# A minibinder against a nucleotidyltransferase domain

An aspartate on an exposed strand marked this site on the target, a polymerase beta nucleotidyltransferase domain-containing protein. Beside it ran a helix bearing glutamates and hydrophobic side chains.

Target sequence: MDMDDVKNRIRNILKDREEVVFAYLHGSFGKDHFRDIDVAVFVDEGRVKDFLEYEIGLSLEIEESIKYPVDVRVLNSAPLSFKYRAIKGELLLSRDDELRFRFMEEVIREYLDFKPVEERMIREILSM

Starting minibinder, 78 residues: MSAEEFAKRYSYLSDEQLERIAERMIRRLREGYDEETAKRAAELLLVAASKNPKLYEKLSREFRDVMEAYLYLLKEEQ

Modelled complex:
């Protein structure tokens, strides 16, 4: 699988979706044995009413085009830890850089303030 | 919403697609609880229950483990 070709095909699909304000490729994309291509999208909430149904529909559309599993997740209301992981990824598309930079700044600030507490709670649950 | 409505809503998914999407929702909950994601996972479990008992049993155990952990945290914050 040609990774640059896959990225370009995803970009082209997202470009046709006017509701997508910006998007990131994140996770373990590019390693030999990754399960899903992880795509995070920030959407215009005036155009998208059900984020989880939107995610399913878009993921299936991209999967059909590239013939490989794609996990699409909407950033708008995602948990803080996910937002942080996503914005450290590779930018696929941005229609509004000013909004994107403000989003990134807020996420980074908030995540670093809360990271130790959330990790401790989750770690205790998983070690039960 | 009824089990029939969920089944109709997701009738276009193959069993393989259903498993993949449900496992994604459950994985998300492990990484950070979100009520809307939990509701969607429960909806997909209802669809699985009607189509594939083995898949339902697998996913329901994983979902229950995540939800019990979350409920435990909520009680500690009281």

The binder's second helix presented arginines to that aspartate, target D71, and its acidic neighbours. Other binder residues lay against target L52, I56 and L60. Each variant was made from the best design so far, called the baseline. All structures and outcomes were computed predictions, with no experimental confirmation.

## The charged face of helix 2

The first variant, Q17->L with R28->K, was predicted to be a far looser binder than the baseline. Binder Q17 had rested on target L60, while R28 had formed salt bridges with target E55 and D71 and a hydrogen bond to the V72 backbone. The variant could not be placed reliably. Lysine perhaps lacked the reach and hydrogen-bond donors to replace arginine, though either swap could have been responsible.

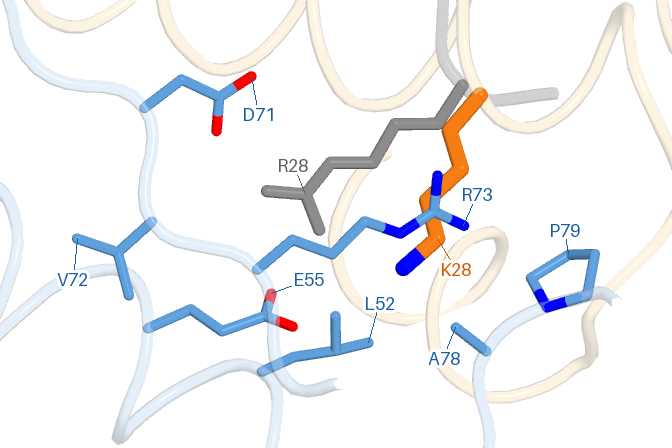
R28->K near target E55, D71, V72 and R73, with the old side chain gray, the new one orange and target residues blue. These views use one predicted model apiece and draw its polar contacts as dashes; the description keeps to bonds found in a majority of the models.

After R20->K with T37->S, the binder was expected to bind more loosely. Binder R20 had paired with target E63 and leaned on P69, whereas T37 had only grazed target L52 and R73. The new contacts were uncertain, but the arginine had more to lose.

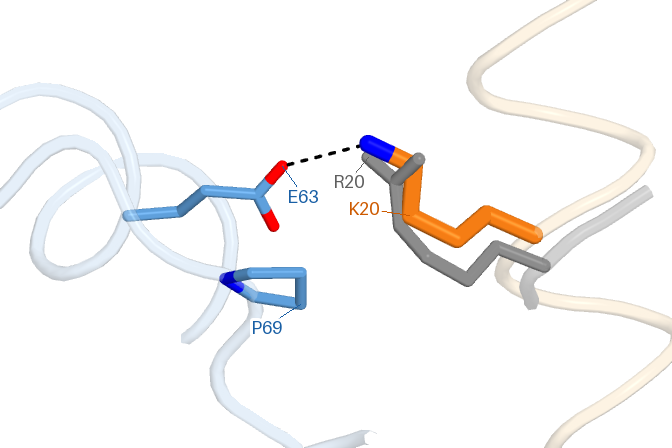
R20->K beside target E63 and P69.

The R9->Q, R24->G variant was predicted to bind much worse. It removed the binder charges that had paired with target E53 (R9) and with D36 and E63 (R24), and no dependable arrangement emerged. Glycine could also have weakened helix 2.

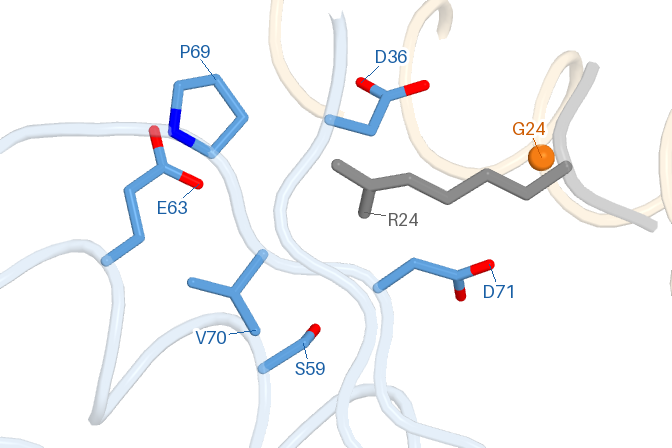
R24->G among target D36, E63, V70 and D71.

Predicted binding after I21->E with E31->Q was greatly reduced. Binder I21 had covered target I56, and E31 had paired with target R85. A charge facing a hydrophobic patch and a lost salt bridge were both plausible costs, with no trustworthy structure to separate them.

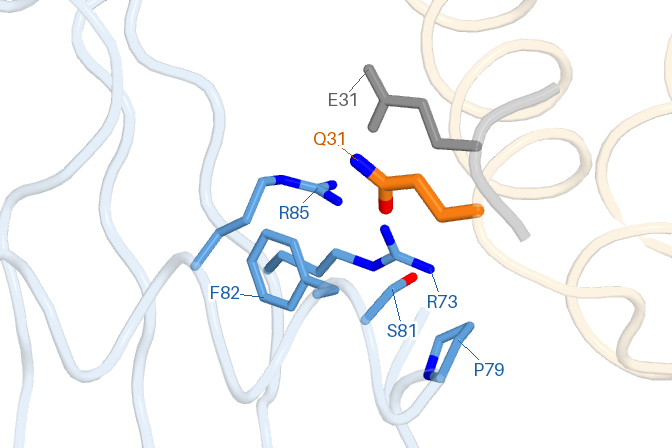
E31->Q near target R73, P79 and R85.

For R24->K with Y33->G, the computed verdict was strongly destabilizing for binding, and the binder's placement was unresolved. Binder R24 had supplemented its salt bridges with a hydrogen bond to the target V70 backbone, so charge alone may have been insufficient. Binder Y33 had no lasting target contact, but glycine might have loosened its loop.

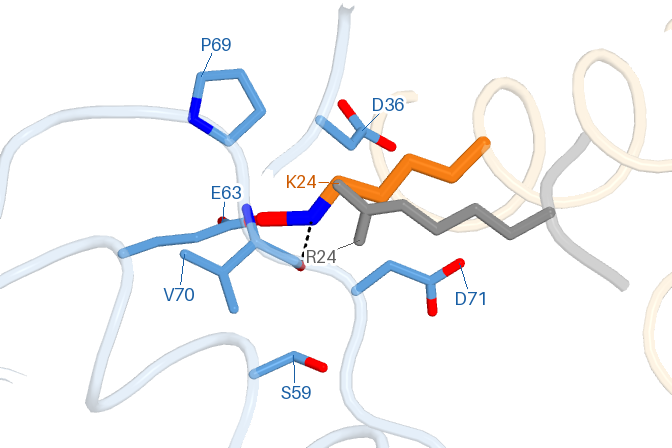
R24->K among target D36, E63, V70 and D71.

## Helix 3 and the neighbouring arginine

The T37->Q form was expected to grip the target about as tightly as the baseline. The longer glutamine settled against target L52, as did binder M25. Binder E31 gained a salt bridge to target R73 while R27 lost one to D71, possibly an even trade. The starting design remained the baseline.

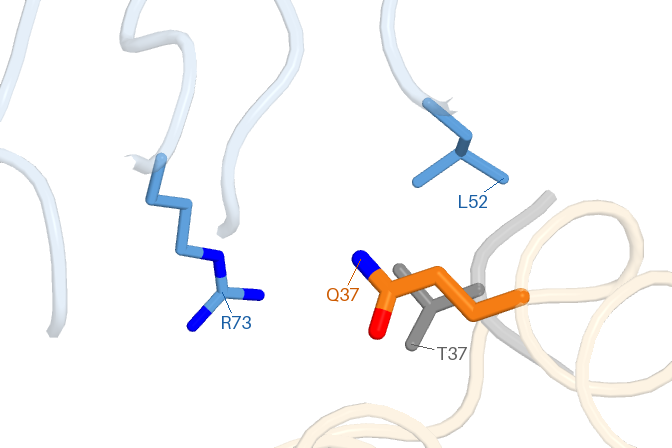
T37->Q beside target L52 and R73.

Together, T37->L and R40->K were predicted to make a far tighter binder, and both swaps were carried forward. Binder L37 packed against target L52, a hydrophobic match that threonine had hardly touched. K40 gave up arginine's salt bridge to target D50 and only brushed L52. The binder shifted, bringing its F6 onto target L52 and I56 and its L13 onto L60, while its L73 left target I125. Better coverage of the hydrophobic patch probably helped, although neither swap was tested alone.

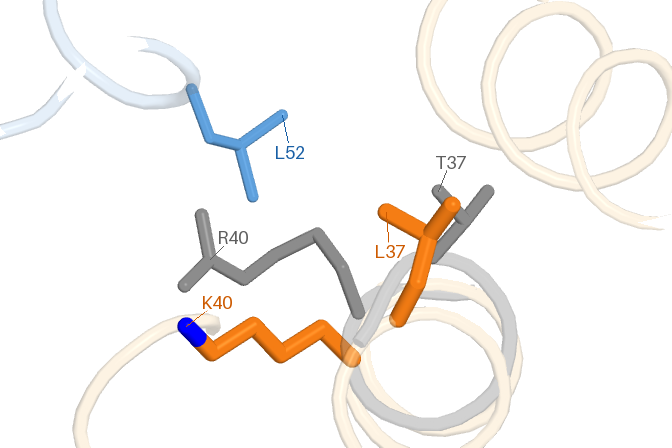
T37->L and R40->K around target L52.

After R28->Y, the binder was expected to bind far more loosely, and no reliable complex was found. Tyrosine could not reproduce the salt bridges to target E55 and D71. This lone swap suggested that arginine suited the position despite the nearby positive charge of target R73.

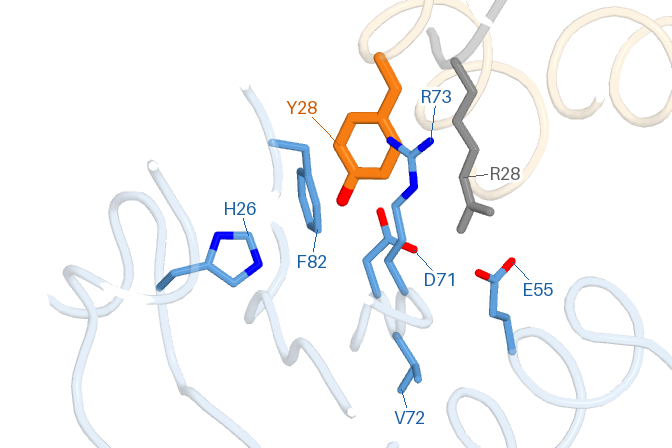
R28->Y among target E55, D71, V72 and R73.

The L45->I variant was predicted to bind better and became the baseline. Neither side chain at this helix 3 position touched the target consistently, so the contacts did not explain the gain.

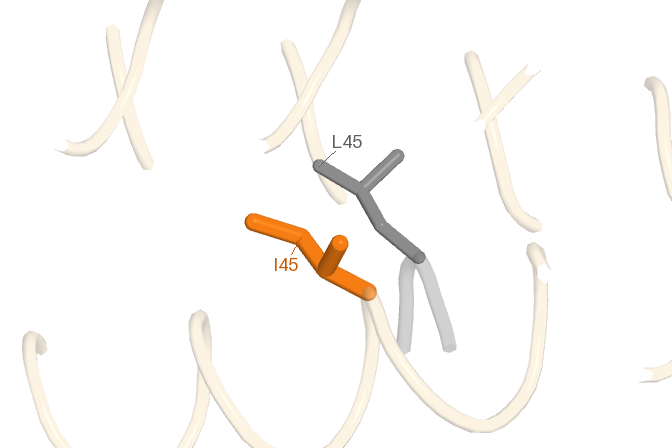
L45->I in the binder, with no target residue close enough to draw.

## Around the target's helix

Modelled binding after I21->T fell sharply. Threonine still met target I56, but offered less hydrophobic surface and a polar hydroxyl, probably a poorer match. Binder F6 also left target L52, E53 and I56, while Y12 and Q17 reached target L60 and M25 reached I56.

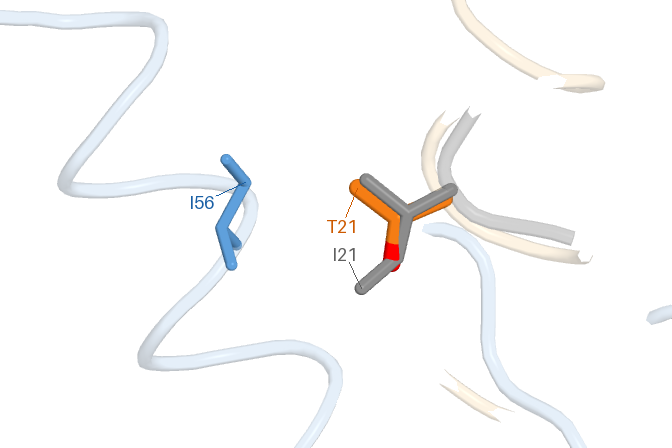
I21->T beside target I56.

For S14->T with E36->P, the prediction was a large loss of binding. Neither binder position held a steady target contact before or after, and binder M1 replaced F6 against target E53. These contacts explained little, though proline might have disturbed helix 3.

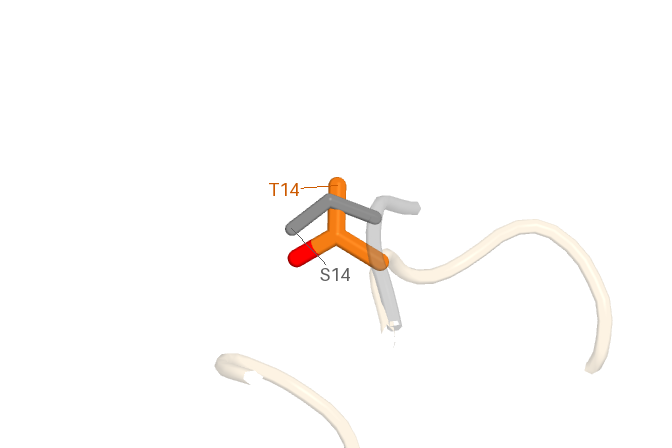
S14->T in the binder, with no target residue close enough to draw.

The R9->K, A41->V form was expected to grip less tightly. Binder K9 kept the salt bridge to target E53, and position 41 still made no steady contact. However, the binder shifted, losing its F6 contacts as Y12 and Q17 met target L60. Either the shorter lysine or the bulkier valine could have moved it.

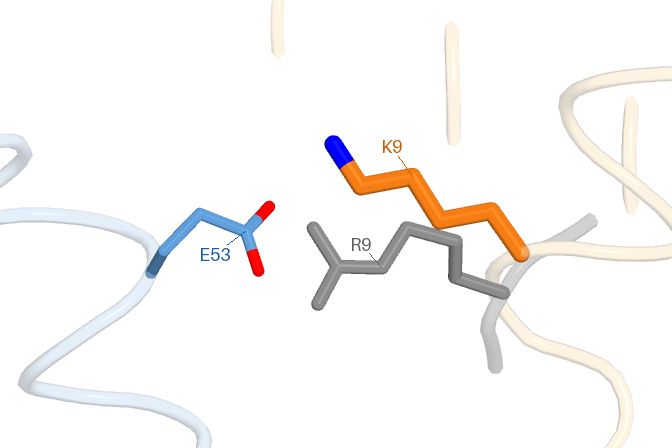
R9->K beside target E53.

Combining I21->T with M25->F was predicted to make a much looser binder. On helix 2, M25 had skimmed target L52, whereas F25 covered both L52 and I56. Binder T21 stayed on target I56, but F6 again lost its hold. The added ring apparently did not make up for threonine.

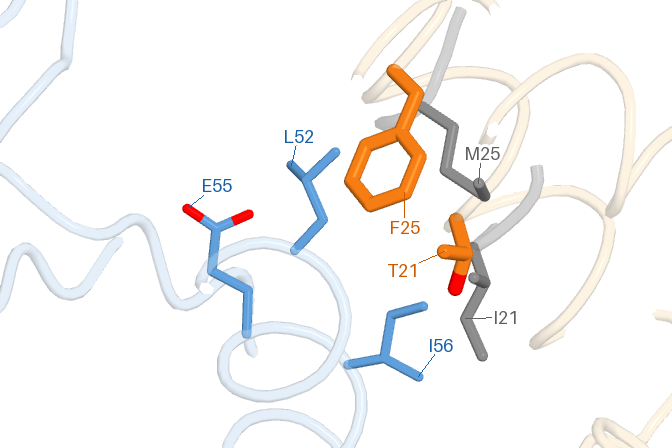
I21->T and M25->F near target L52, E55 and I56.

After I21->T with A22->G, the binder was expected to hold on far more weakly. Binder T21 still touched target I56, and position 22 stayed out of the interface. This time the F6 contacts survived, suggesting that threonine's cost went beyond displacing F6, although glycine may also have destabilized the helix.

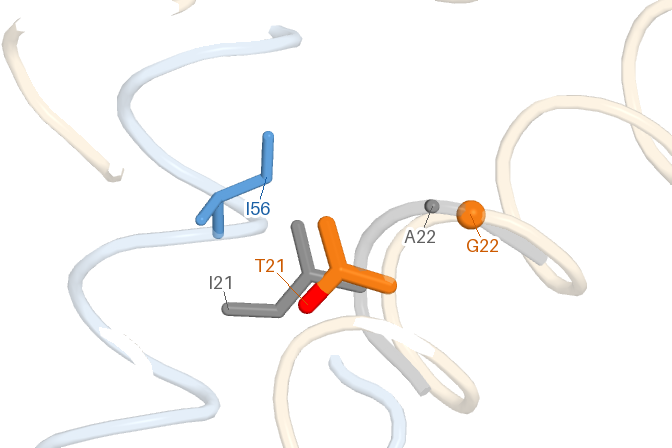
I21->T and A22->G near target I56.

## The edge of the target's strand

The R24->I variant was computed to bind far worse. In the baseline, binder R24 paired with target D36, hydrogen-bonded to the V70 backbone and lay against D71. Isoleucine, unable to make those polar bonds, merely grazed target S59 and D71. Binder R20 and R27 picked up D36, apparently without compensating, and E31 lost its bridge to target R85.

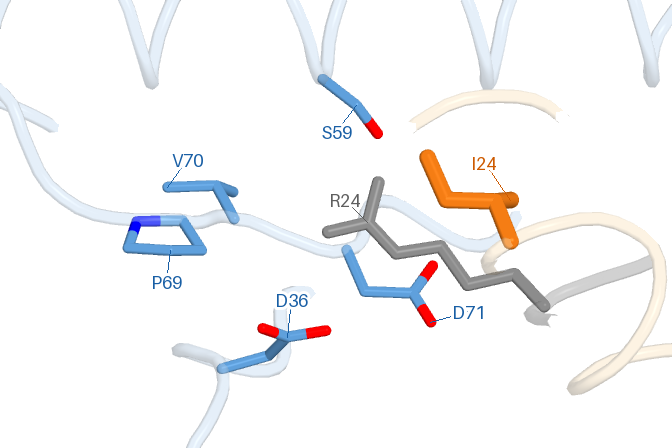
R24->I among target D36, S59, V70 and D71.

## Aromatic rings over target L52 and I56

Predicted binding after F6->L with M25->F was about unchanged, and the baseline stood. Binder L6 lost phenylalanine's contacts with target L52, E53 and I56, while F25 took up L52 and I56. One ring may have stood in for the other.

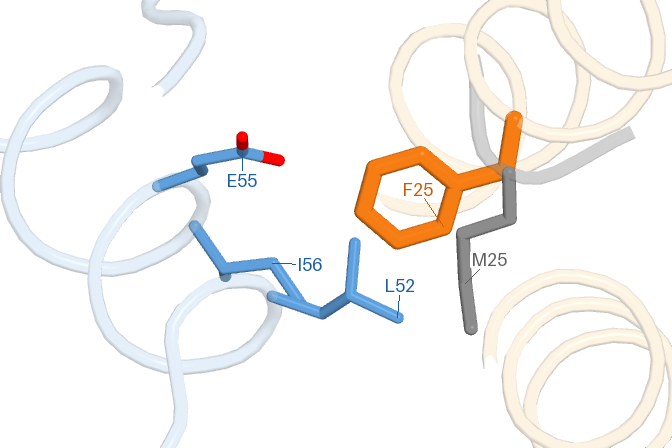
M25->F near target L52, E55 and I56.

For M25->F with A38->V, the modelled verdict was strongly destabilizing for binding. Binder F25 again covered target L52 and I56, and F6, though present, came away from them. The rings perhaps competed for one patch. V38, like the alanine before it, had no steady target contact but could have crowded the binder's interior.

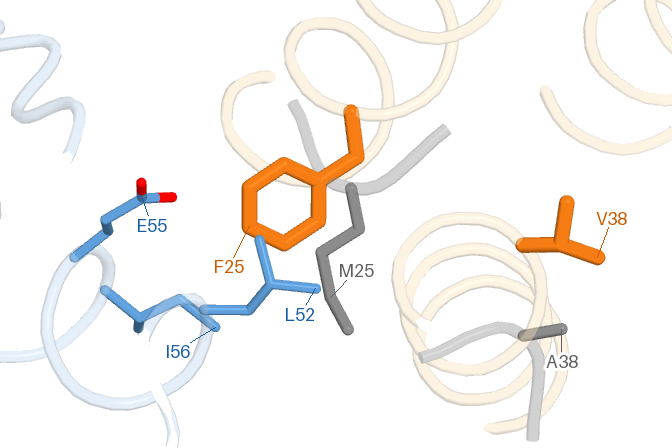
M25->F and A38->V with target L52, E55 and I56.

The E23->K, M25->F form was predicted to grip far less tightly. Binder position 23 engaged no target residue steadily with either charge. The binder shifted, and F25 once more occupied target L52 and I56 as F6 departed. This fitted competition between the rings, but M25->F was never tested alone.

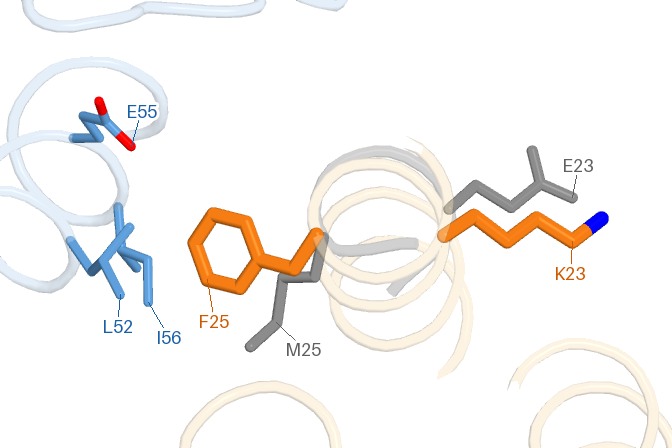
E23->K and M25->F with target L52, E55 and I56.

## The whole interface

The best design carried T37->L, R40->K and L45->I, and was predicted to bind far better than the start, with a confidently modelled interface.

Final sequence: MSAEEFAKRYSYLSDEQLERIAERMIRRLREGYDEELAKKAAELILVAASKNPKLYEKLSREFRDVMEAYLYLLKEEQ

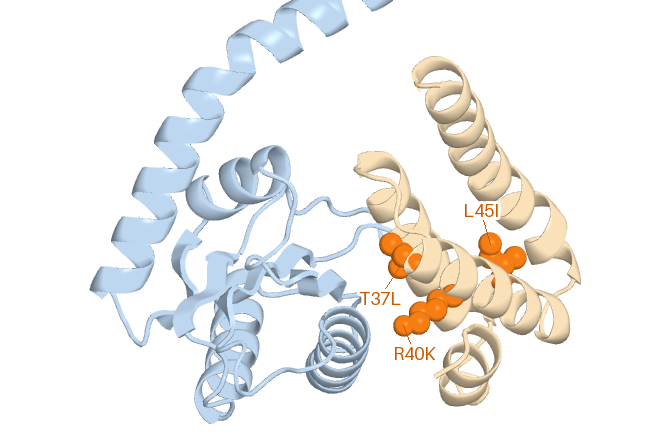
The final complex, with the target pale blue, the binder pale orange and side chains that differ from the start as orange spheres.

The predictions favored arginines at binder positions 24 and 28, where they reached both the target's acids (D36, E55 and D71) and its strand backbone. Binder R9, R20 and R27 added salt bridges to target E53, E63 and D71, respectively, while binder E31 met target R73 and R85.

They also favored hydrophobic cover for the target's helix: binder F6 and L37 on target L52, binder F6, Y10 and I21 on I56, and binder L13 on L60. K40 was favored in company with L37, and I45 helped without steady contact. The clearest things to avoid were replacing R24 or R28 and putting a polar residue at position 21. More tentatively, the predictions argued against adding F25 while F6 remained, and against introducing glycine or proline into the binder's helices.